The target is a SnoaL-like domain-containing protein from Actinomadura: MTAEQAVTDAYTAYWDASPRAAVLPREQGRAVLAPYSEPTHTEKLLDGAANWQRKGVEPWGRVIVHVTSVKVNGHYARVTDCQDVSHAGIARARTHQLIPGTAGSPRVEIAADMLQGADGRWRLKQKMLMGNRCEPSRS

The starting binder is a nanobody (VHH): QVQLAESGGGLVQPGGSLRLSCSASGGSLFGYIMGWYRQAPGKQRELVASIFWNSDDYTNYADSVKGRFTISRDNVEKRVYLEMNNLKPEDTAVYYCNAESYSDQYWGQGTQVTVSS

Predicted starting complex, target first:
Amino acid sequence: MTAEQAVTDAYTAYWDASPRAAVLPREQGRAVLAPYSEPTHTEKLLDGAANWQRKGVEPWGRVIVHVTSVKVNGHYARVTDCQDVSHAGIARARTHQLIPGTAGSPRVEIAADMLQGADGRWRLKQKMLMGNRCEPSRS
Amino acid sequence: QVQLAESGGGLVQPGGSLRLSCSASGGSLFGYIMGWYRQAPGKQRELVASIFWNSDDYTNYADSVKGRFTISRDNVEKRVYLEMNNLKPEDTAVYYCNAESYSDQYWGQGTQVTVSS
């Protein structure tokens, strides 16, 4: 397995874990994120999750990652993702029902920084929303 | 990167009106809840109004501003507004624009609103 594939797998696993963590009590959410996220990002997510929980909302559906670039330099990697968010949105926590119109775009550009720990695991350090436009495939 | 910038604050007499604007740039806000918060000197920052960025006409208001303030959005111009009418001295605060998802928050720099004779 190449370093690029290992980073891609870890990045993908983060996006599977993050909405699951967001609906849990804080300590349980932290435990779910520990394999996939650096502590600073984990606490930022848990703060946002707490705000959403107070508003009675939760993540609905799932994102589909489409990694378009992975640049590895030692124990650091930069990921670019043209993420499909059209099957994800915001639900009311009480009923688990999608709030109409909150589904996202089929193309959202995300950049992420990943760090490799001493245990060999790649974890998300931070991410940035770049825009709705995604780059053409590289030649 | 997403950046938020507020404008429209100022000094106004009691009973007056102001319209705050928040411009969003540098990213997508699909799946975010937009909001206006305020913080008066010596007090905690409090929610004033919130709106879903990409949902039909759902809004939420603090009790103290219902009937006087209106939150709205313009997704084409990527802006959120707070129309404030019948302003009272108690509305004096720094007003902040906020965008939040379950994993991220973005804040503007704040704009001062002062309601005084």

At the site, binder Tyr102 in CDR3 lies among target Ser18, Pro19, Ala22, Leu45, Trp52 and Pro59, while binder Glu100 and Asp104 pair with nearby target lysines. CDR2 meets the target loop around Pro100, and CDR1 reaches target Trp52 and Leu129. Numbering is sequential along each chain.

All structures and binding outcomes here are computed predictions, not measurements. Each candidate is built on the reference, the best design so far.

## Candidate 1

Gly27→Asp + Ser103→Thr is predicted to reduce affinity sharply. In the reference, Gly27 only grazes the target, while Ser103 rests against target Leu45 and hydrogen-bonds to Lys127. The variant cannot be placed reliably, so contacts do not explain the loss.

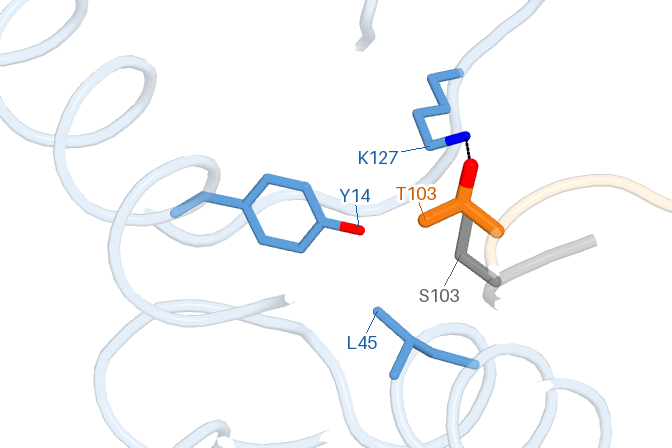
Ser103→Thr beside target Tyr14, Leu45 and Lys127, with the old side chain gray, the new one orange and target residues blue. Only one of the repeated predictions is pictured each time, with dashes for its possible hydrogen bonds; some don't hold up in repeat predictions, and the text doesn't count them.

## Candidate 2

With Tyr102→Asn + Ser103→Asp, predicted binding drops steeply. No dependable pose emerges. Asparagine probably cannot replace the ring's broad packing, and aspartate would put a charge beside nonpolar target Leu45.

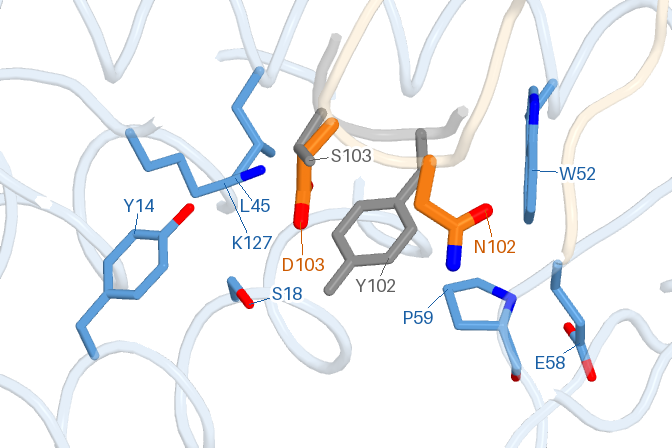
Tyr102→Asn + Ser103→Asp laid onto the reference pose, near target Ser18, Leu45, Trp52 and Lys127.

## Candidate 3

On this prediction, Asn54→Phe + Tyr102→Trp would make binding much weaker. The pose is uncertain, but phenylalanine cannot reproduce the asparagine's hydrogen bonds to the target backbone at Gly101 and Ala103, and tryptophan may fit the tyrosine's pocket poorly.

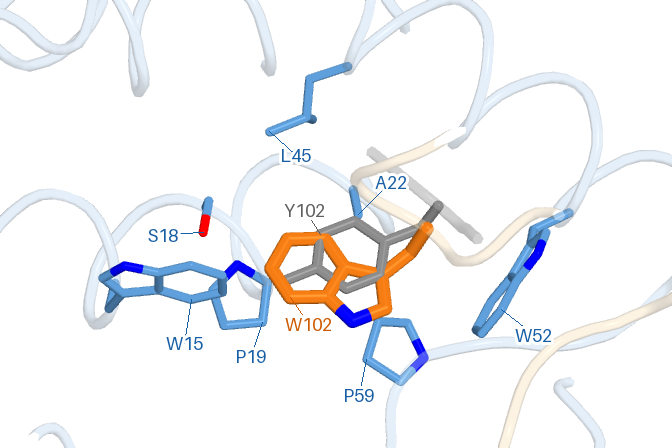
Tyr102→Trp among target Ser18, Leu45, Trp52 and Pro59.

## Candidate 4

Ser28→His + Ser103→Tyr is expected to leave the binder far less potent. Ser28 only brushes target Leu129 in the reference, and the variant has no trustworthy pose. Crowding from a second ring beside binder Tyr102 is one possible cause.

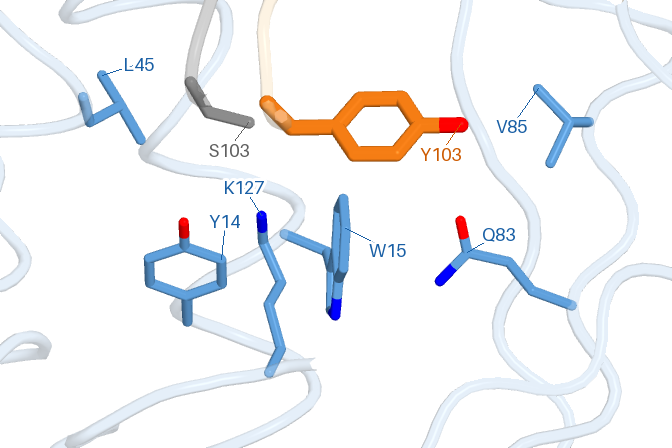
Ser103→Tyr near target Tyr14, Trp15, Leu45 and Lys127.

## Candidate 5

Gly26→Trp + Tyr102→Ile is predicted to be highly detrimental to binding. Trp26 gains packing against target Leu129 and Gly131. Ile102 still touches target Ala22 and Trp52 but loses Pro19, Leu45, Pro59 and the hydrogen bonds to Ser18 and Ala49. An underfilled pocket may outweigh the CDR1 gain.

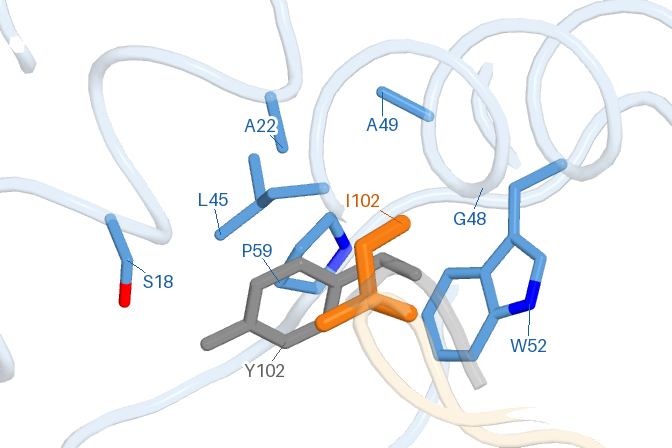
Tyr102→Ile among target Ala22, Gly48, Ala49 and Trp52.

## Candidate 6

The modelled Phe30→Tyr + Asp104→Asn variant appears to be a much weaker binder. In the reference, Phe30 lies against target Gly104, and binder Asp104 forms salt bridges with target Lys44 and Lys127. Removing that charge could matter, but without a reliable pose the cause stays open.

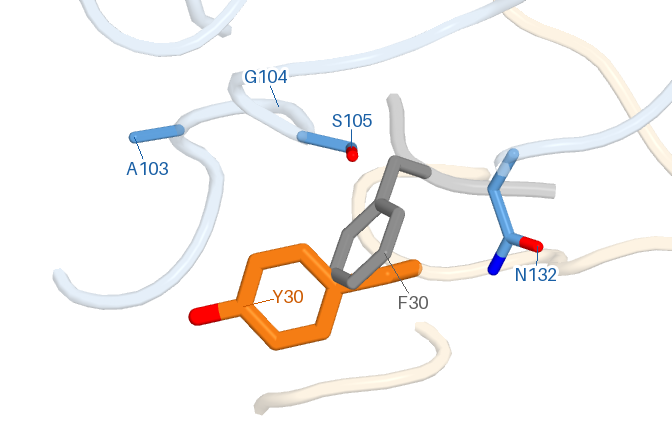
Phe30→Tyr beside target Ala103, Gly104 and Ser105.

## Candidate 7

Ile33→Val + Asn54→Phe is predicted to reduce affinity relative to the reference. Valine keeps the contacts with target Trp52 and Lys55. Phe54 gives up the hydrogen bonds to the target loop and hardly reaches Gly101, which seems the likelier cost.

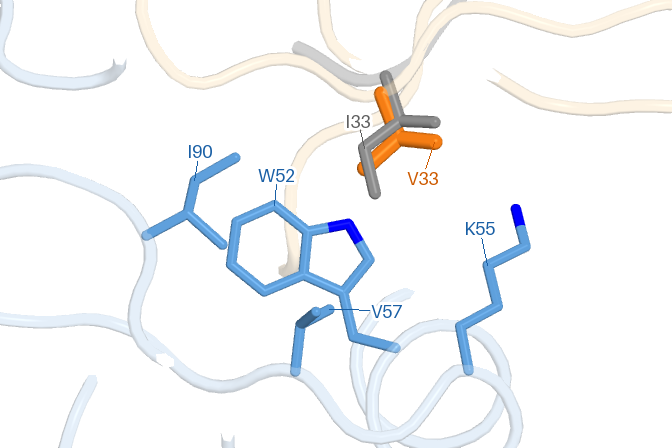
Ile33→Val beside target Trp52, Lys55, Val57 and Ile90.

## Candidate 8

With Gly31→Leu + Asp57→Glu, predicted binding goes up. Where glycine made only glancing contact, leucine settles against target Val85, Ala88 and Gly89. The longer Glu57 reaches target Ile99 and Pro100, whereas aspartate had no steady partner. Both plausibly fill unused space, and both enter the reference.

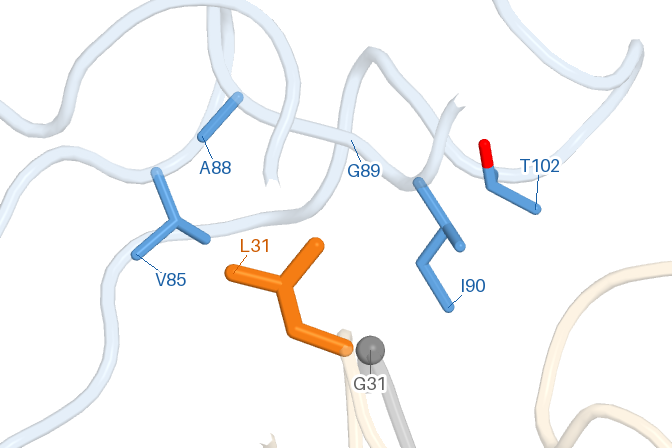
Gly31→Leu beside target Val85, Ala88 and Gly89.

## Candidate 9

On this prediction, Leu31→Phe + Asp104→Ser would make binding weaker. The ring keeps leucine's partners and adds target Gly104, but CDR2 loses contacts with target Gly101. Ser104 replaces the salt bridge to target Lys127 with a hydrogen bond. Either swap could be responsible.

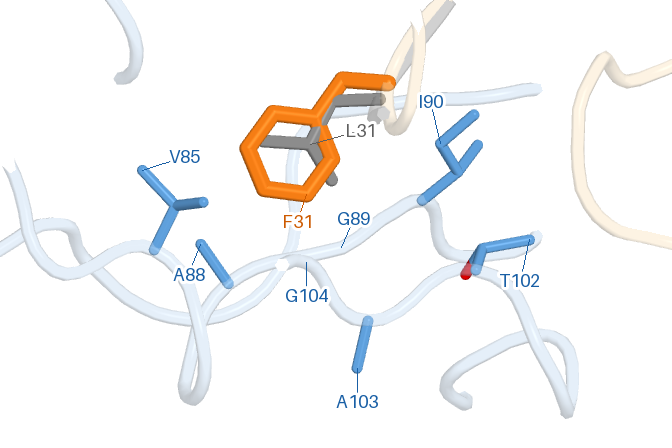
Leu31→Phe near target Val85, Ala88, Gly89 and Gly104.

## Candidate 10

Ser101→Thr + Gln105→Glu is expected to leave the binder about equally potent. Threonine, like serine, skims target Gly48 and Trp52, while position 105 shifts its faint contact from target Gly48 and Asn51 to Lys44. Such marginal contacts fit the outcome, and the reference stands.

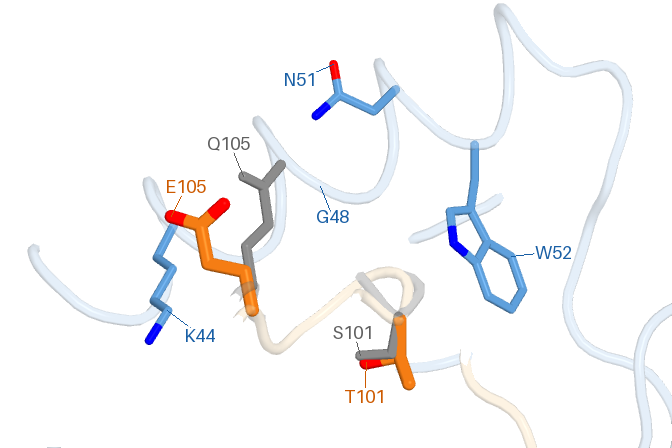
Ser101→Thr + Gln105→Glu near target Lys44, Gly48, Asn51 and Trp52.

## Candidate 11

Gly26→Leu + Phe30→Ser is predicted to be roughly neutral for binding. Leu26 stays at the fringe, and Ser30 trades the ring's packing against target Ser105 for light contact along that loop. The ring seems dispensable here, though neither swap is kept.

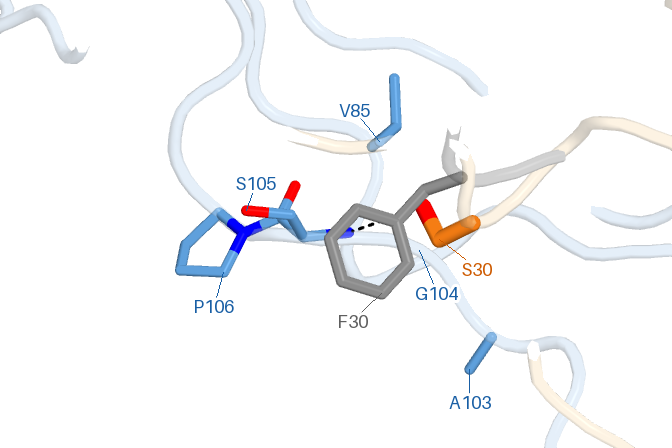
Phe30→Ser near target Val85, Gly104 and Ser105.

## Candidate 12

The modelled Phe52→Ile + Ser101→Thr variant appears to be a stronger binder. Ile52 loses target Val57 but retains Ile90, Ile99 and Thr102, and binder Thr101 remains marginal. Framework Tyr37 and Leu47 now engage target Lys55, so a smaller side chain at 52 may let the binder seat better. Both swaps are carried forward.

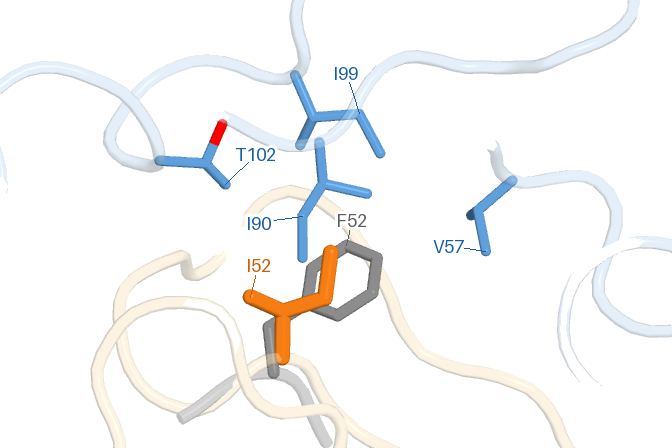
Phe52→Ile among target Val57, Ile90, Ile99 and Thr102.

## Candidate 13

Ile33→Gln + Glu100→Tyr is predicted to reduce affinity greatly. In the reference, Ile33 lies against target Trp52 and Lys55, and binder Glu100 forms a salt bridge with that lysine. No pose is credible for the variant, but losing nonpolar packing and a charge pair together is a plausible cause.

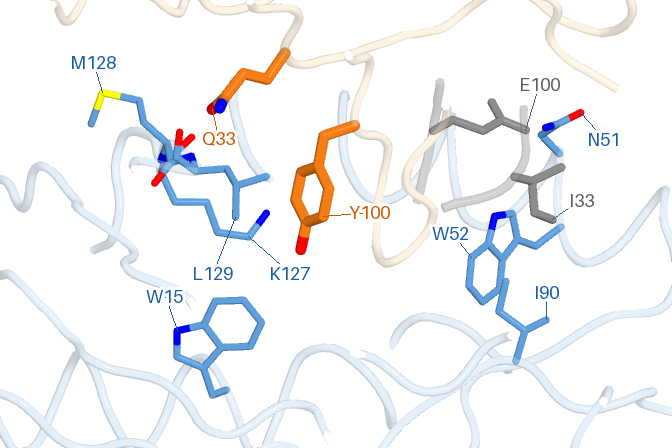
Ile33→Gln + Glu100→Tyr with target Asn51, Trp52, Ile90 and Lys127.

## Candidate 14

With Leu31→Trp + Glu100→Tyr, computed binding falls a long way. Trp31 exchanges target Val85 for Val63 and hydrogen-bonds to the Ala88 backbone. Tyr100 meets target Asn51 and Trp52, but the salt bridge and framework contacts to Lys55 disappear. The new packing apparently cannot compensate for releasing that lysine.

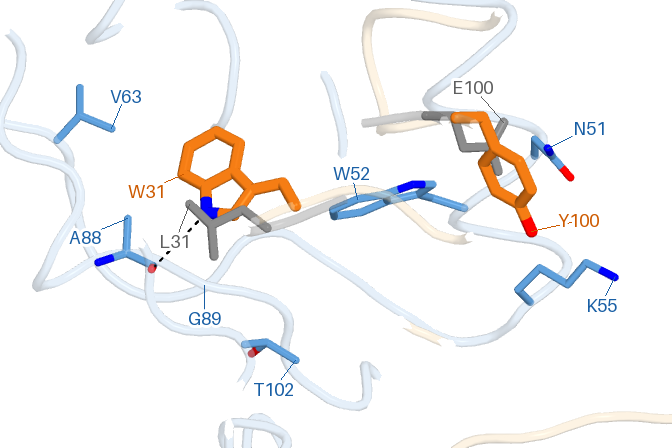
Leu31→Trp + Glu100→Tyr near target Trp52, Lys55, Val63 and Ala88.

## Candidate 15

On this prediction, Ser55→Gly + Thr101→Ile would make binding far weaker. Glycine loses the hydrogen bond to the backbone of target Pro100, while Ile101 leaves target Gly48 and Trp52 to graze Leu129. Binder Val2 and Tyr32 lose their packing against that leucine, suggesting a wider shift.

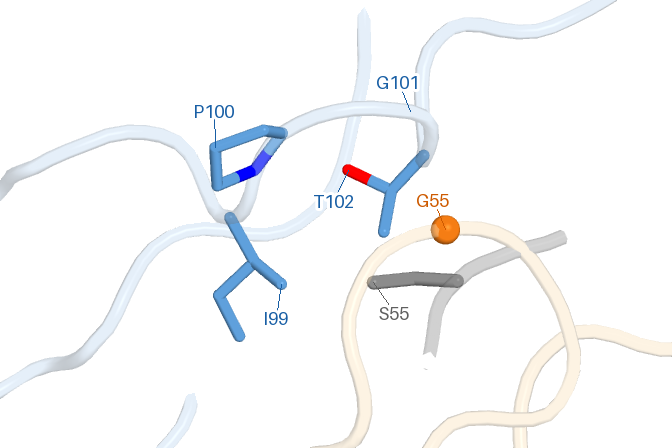
Ser55→Gly beside target Pro100, Gly101 and Thr102.

## Candidate 16

Ile52→Trp + Asp104→Trp is expected to render the binder much less potent. Binder Trp52 contacts target Val57 in place of Ile90, Ile99 and Thr102. Trp104 trades its salt bridge for broad packing around target Trp15 and Lys127. The bulky rings may displace the binder, whose hydrogen bonds from Tyr37 and Glu57 also vanish.

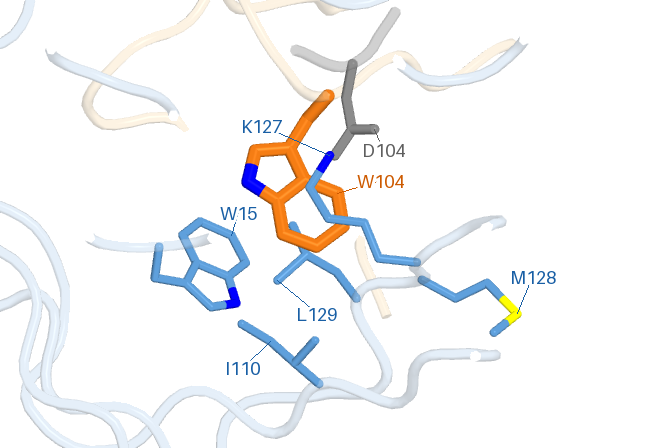
Asp104→Trp among target Trp15, Ile110, Lys127 and Leu129.

## Candidate 17

Tyr102→Val + Ser103→Trp is predicted to be about neutral for binding. Valine keeps much of the pocket packing but loses target Ser18 and Pro19. Trp103 picks up both, including a hydrogen bond to Ser18, and adds target Tyr14 and Trp15. One ring seems to stand in for the other. The reference is unchanged.

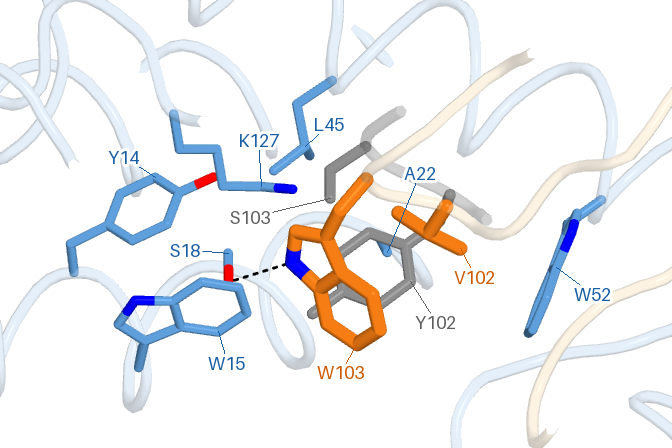
Tyr102→Val + Ser103→Trp among target Tyr14, Trp15, Ser18 and Leu45.

## Candidate 18

The modelled Asn54→Val + Gln105→Glu variant appears to bind more strongly. Val54 exchanges a hydrogen bond to target Gly101 for packing against Thr102, and binder Glu105 only brushes target Lys44. Binder Phe30 gains target Val108, while binder Asp104 loses its salt bridge. Compact nonpolar packing may suit the loop, though valine is not tested alone. Both swaps are kept.

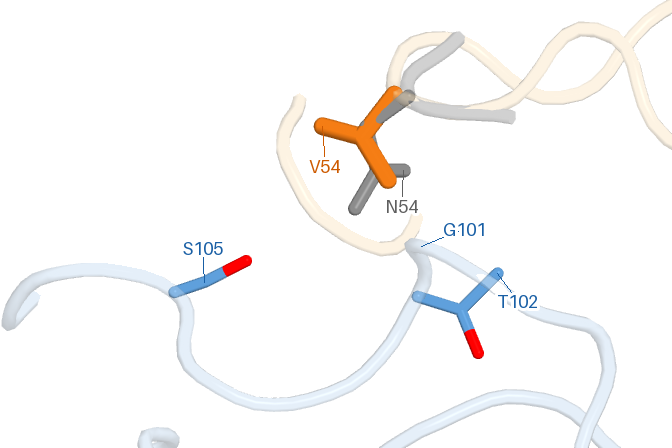
Asn54→Val beside target Gly101, Thr102 and Ser105.

## Final design

The best design is candidate 18, carrying Gly31→Leu + Phe52→Ile + Asn54→Val + Asp57→Glu + Ser101→Thr + Gln105→Glu. It is predicted to bind far better than the start, with a confidently modelled interface.

Its sequence is: QVQLAESGGGLVQPGGSLRLSCSASGGSLFLYIMGWYRQAPGKQRELVASIIWVSDEYTNYADSVKGRFTISRDNVEKRVYLEMNNLKPEDTAVYYCNAETYSDEYWGQGTQVTVSS

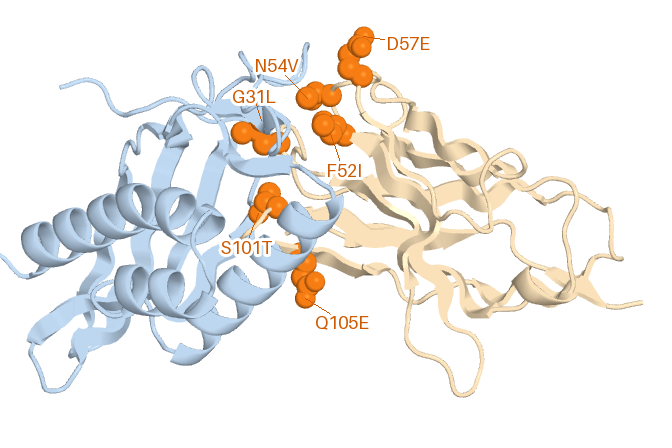
The final complex, with the target pale blue, the binder pale orange and side chains that differ from the start as orange spheres.

## What the target wants

Because swaps come in pairs, preferences at single positions are inferences. The predictions favor one aromatic ring that packs near target Leu45 and hydrogen-bonds to Ser18, supplied by binder Tyr102 or by Trp103 alongside Val102. They also favor surrounding target Lys55 with the binder's acidic Glu100, nonpolar Ile33 and Leu47, and hydrogen-bonding Tyr37.

Along the target stretch from Ala88 to Thr102, they favor medium or small aliphatic side chains at binder positions 31, 52 and 54, with Ser55 bonding to the target backbone and Glu57 reaching target Pro100. Binder positions 30 and 105 look tolerant. Asp104 seems worth keeping, since every candidate replacing it fares worse, although its salt bridge is absent from the final model.

The predictions disfavor aromatic bulk at binder positions 31, 52 and 54, losing the charge at 100, and removing Tyr102 without a neighboring ring to take over its contacts.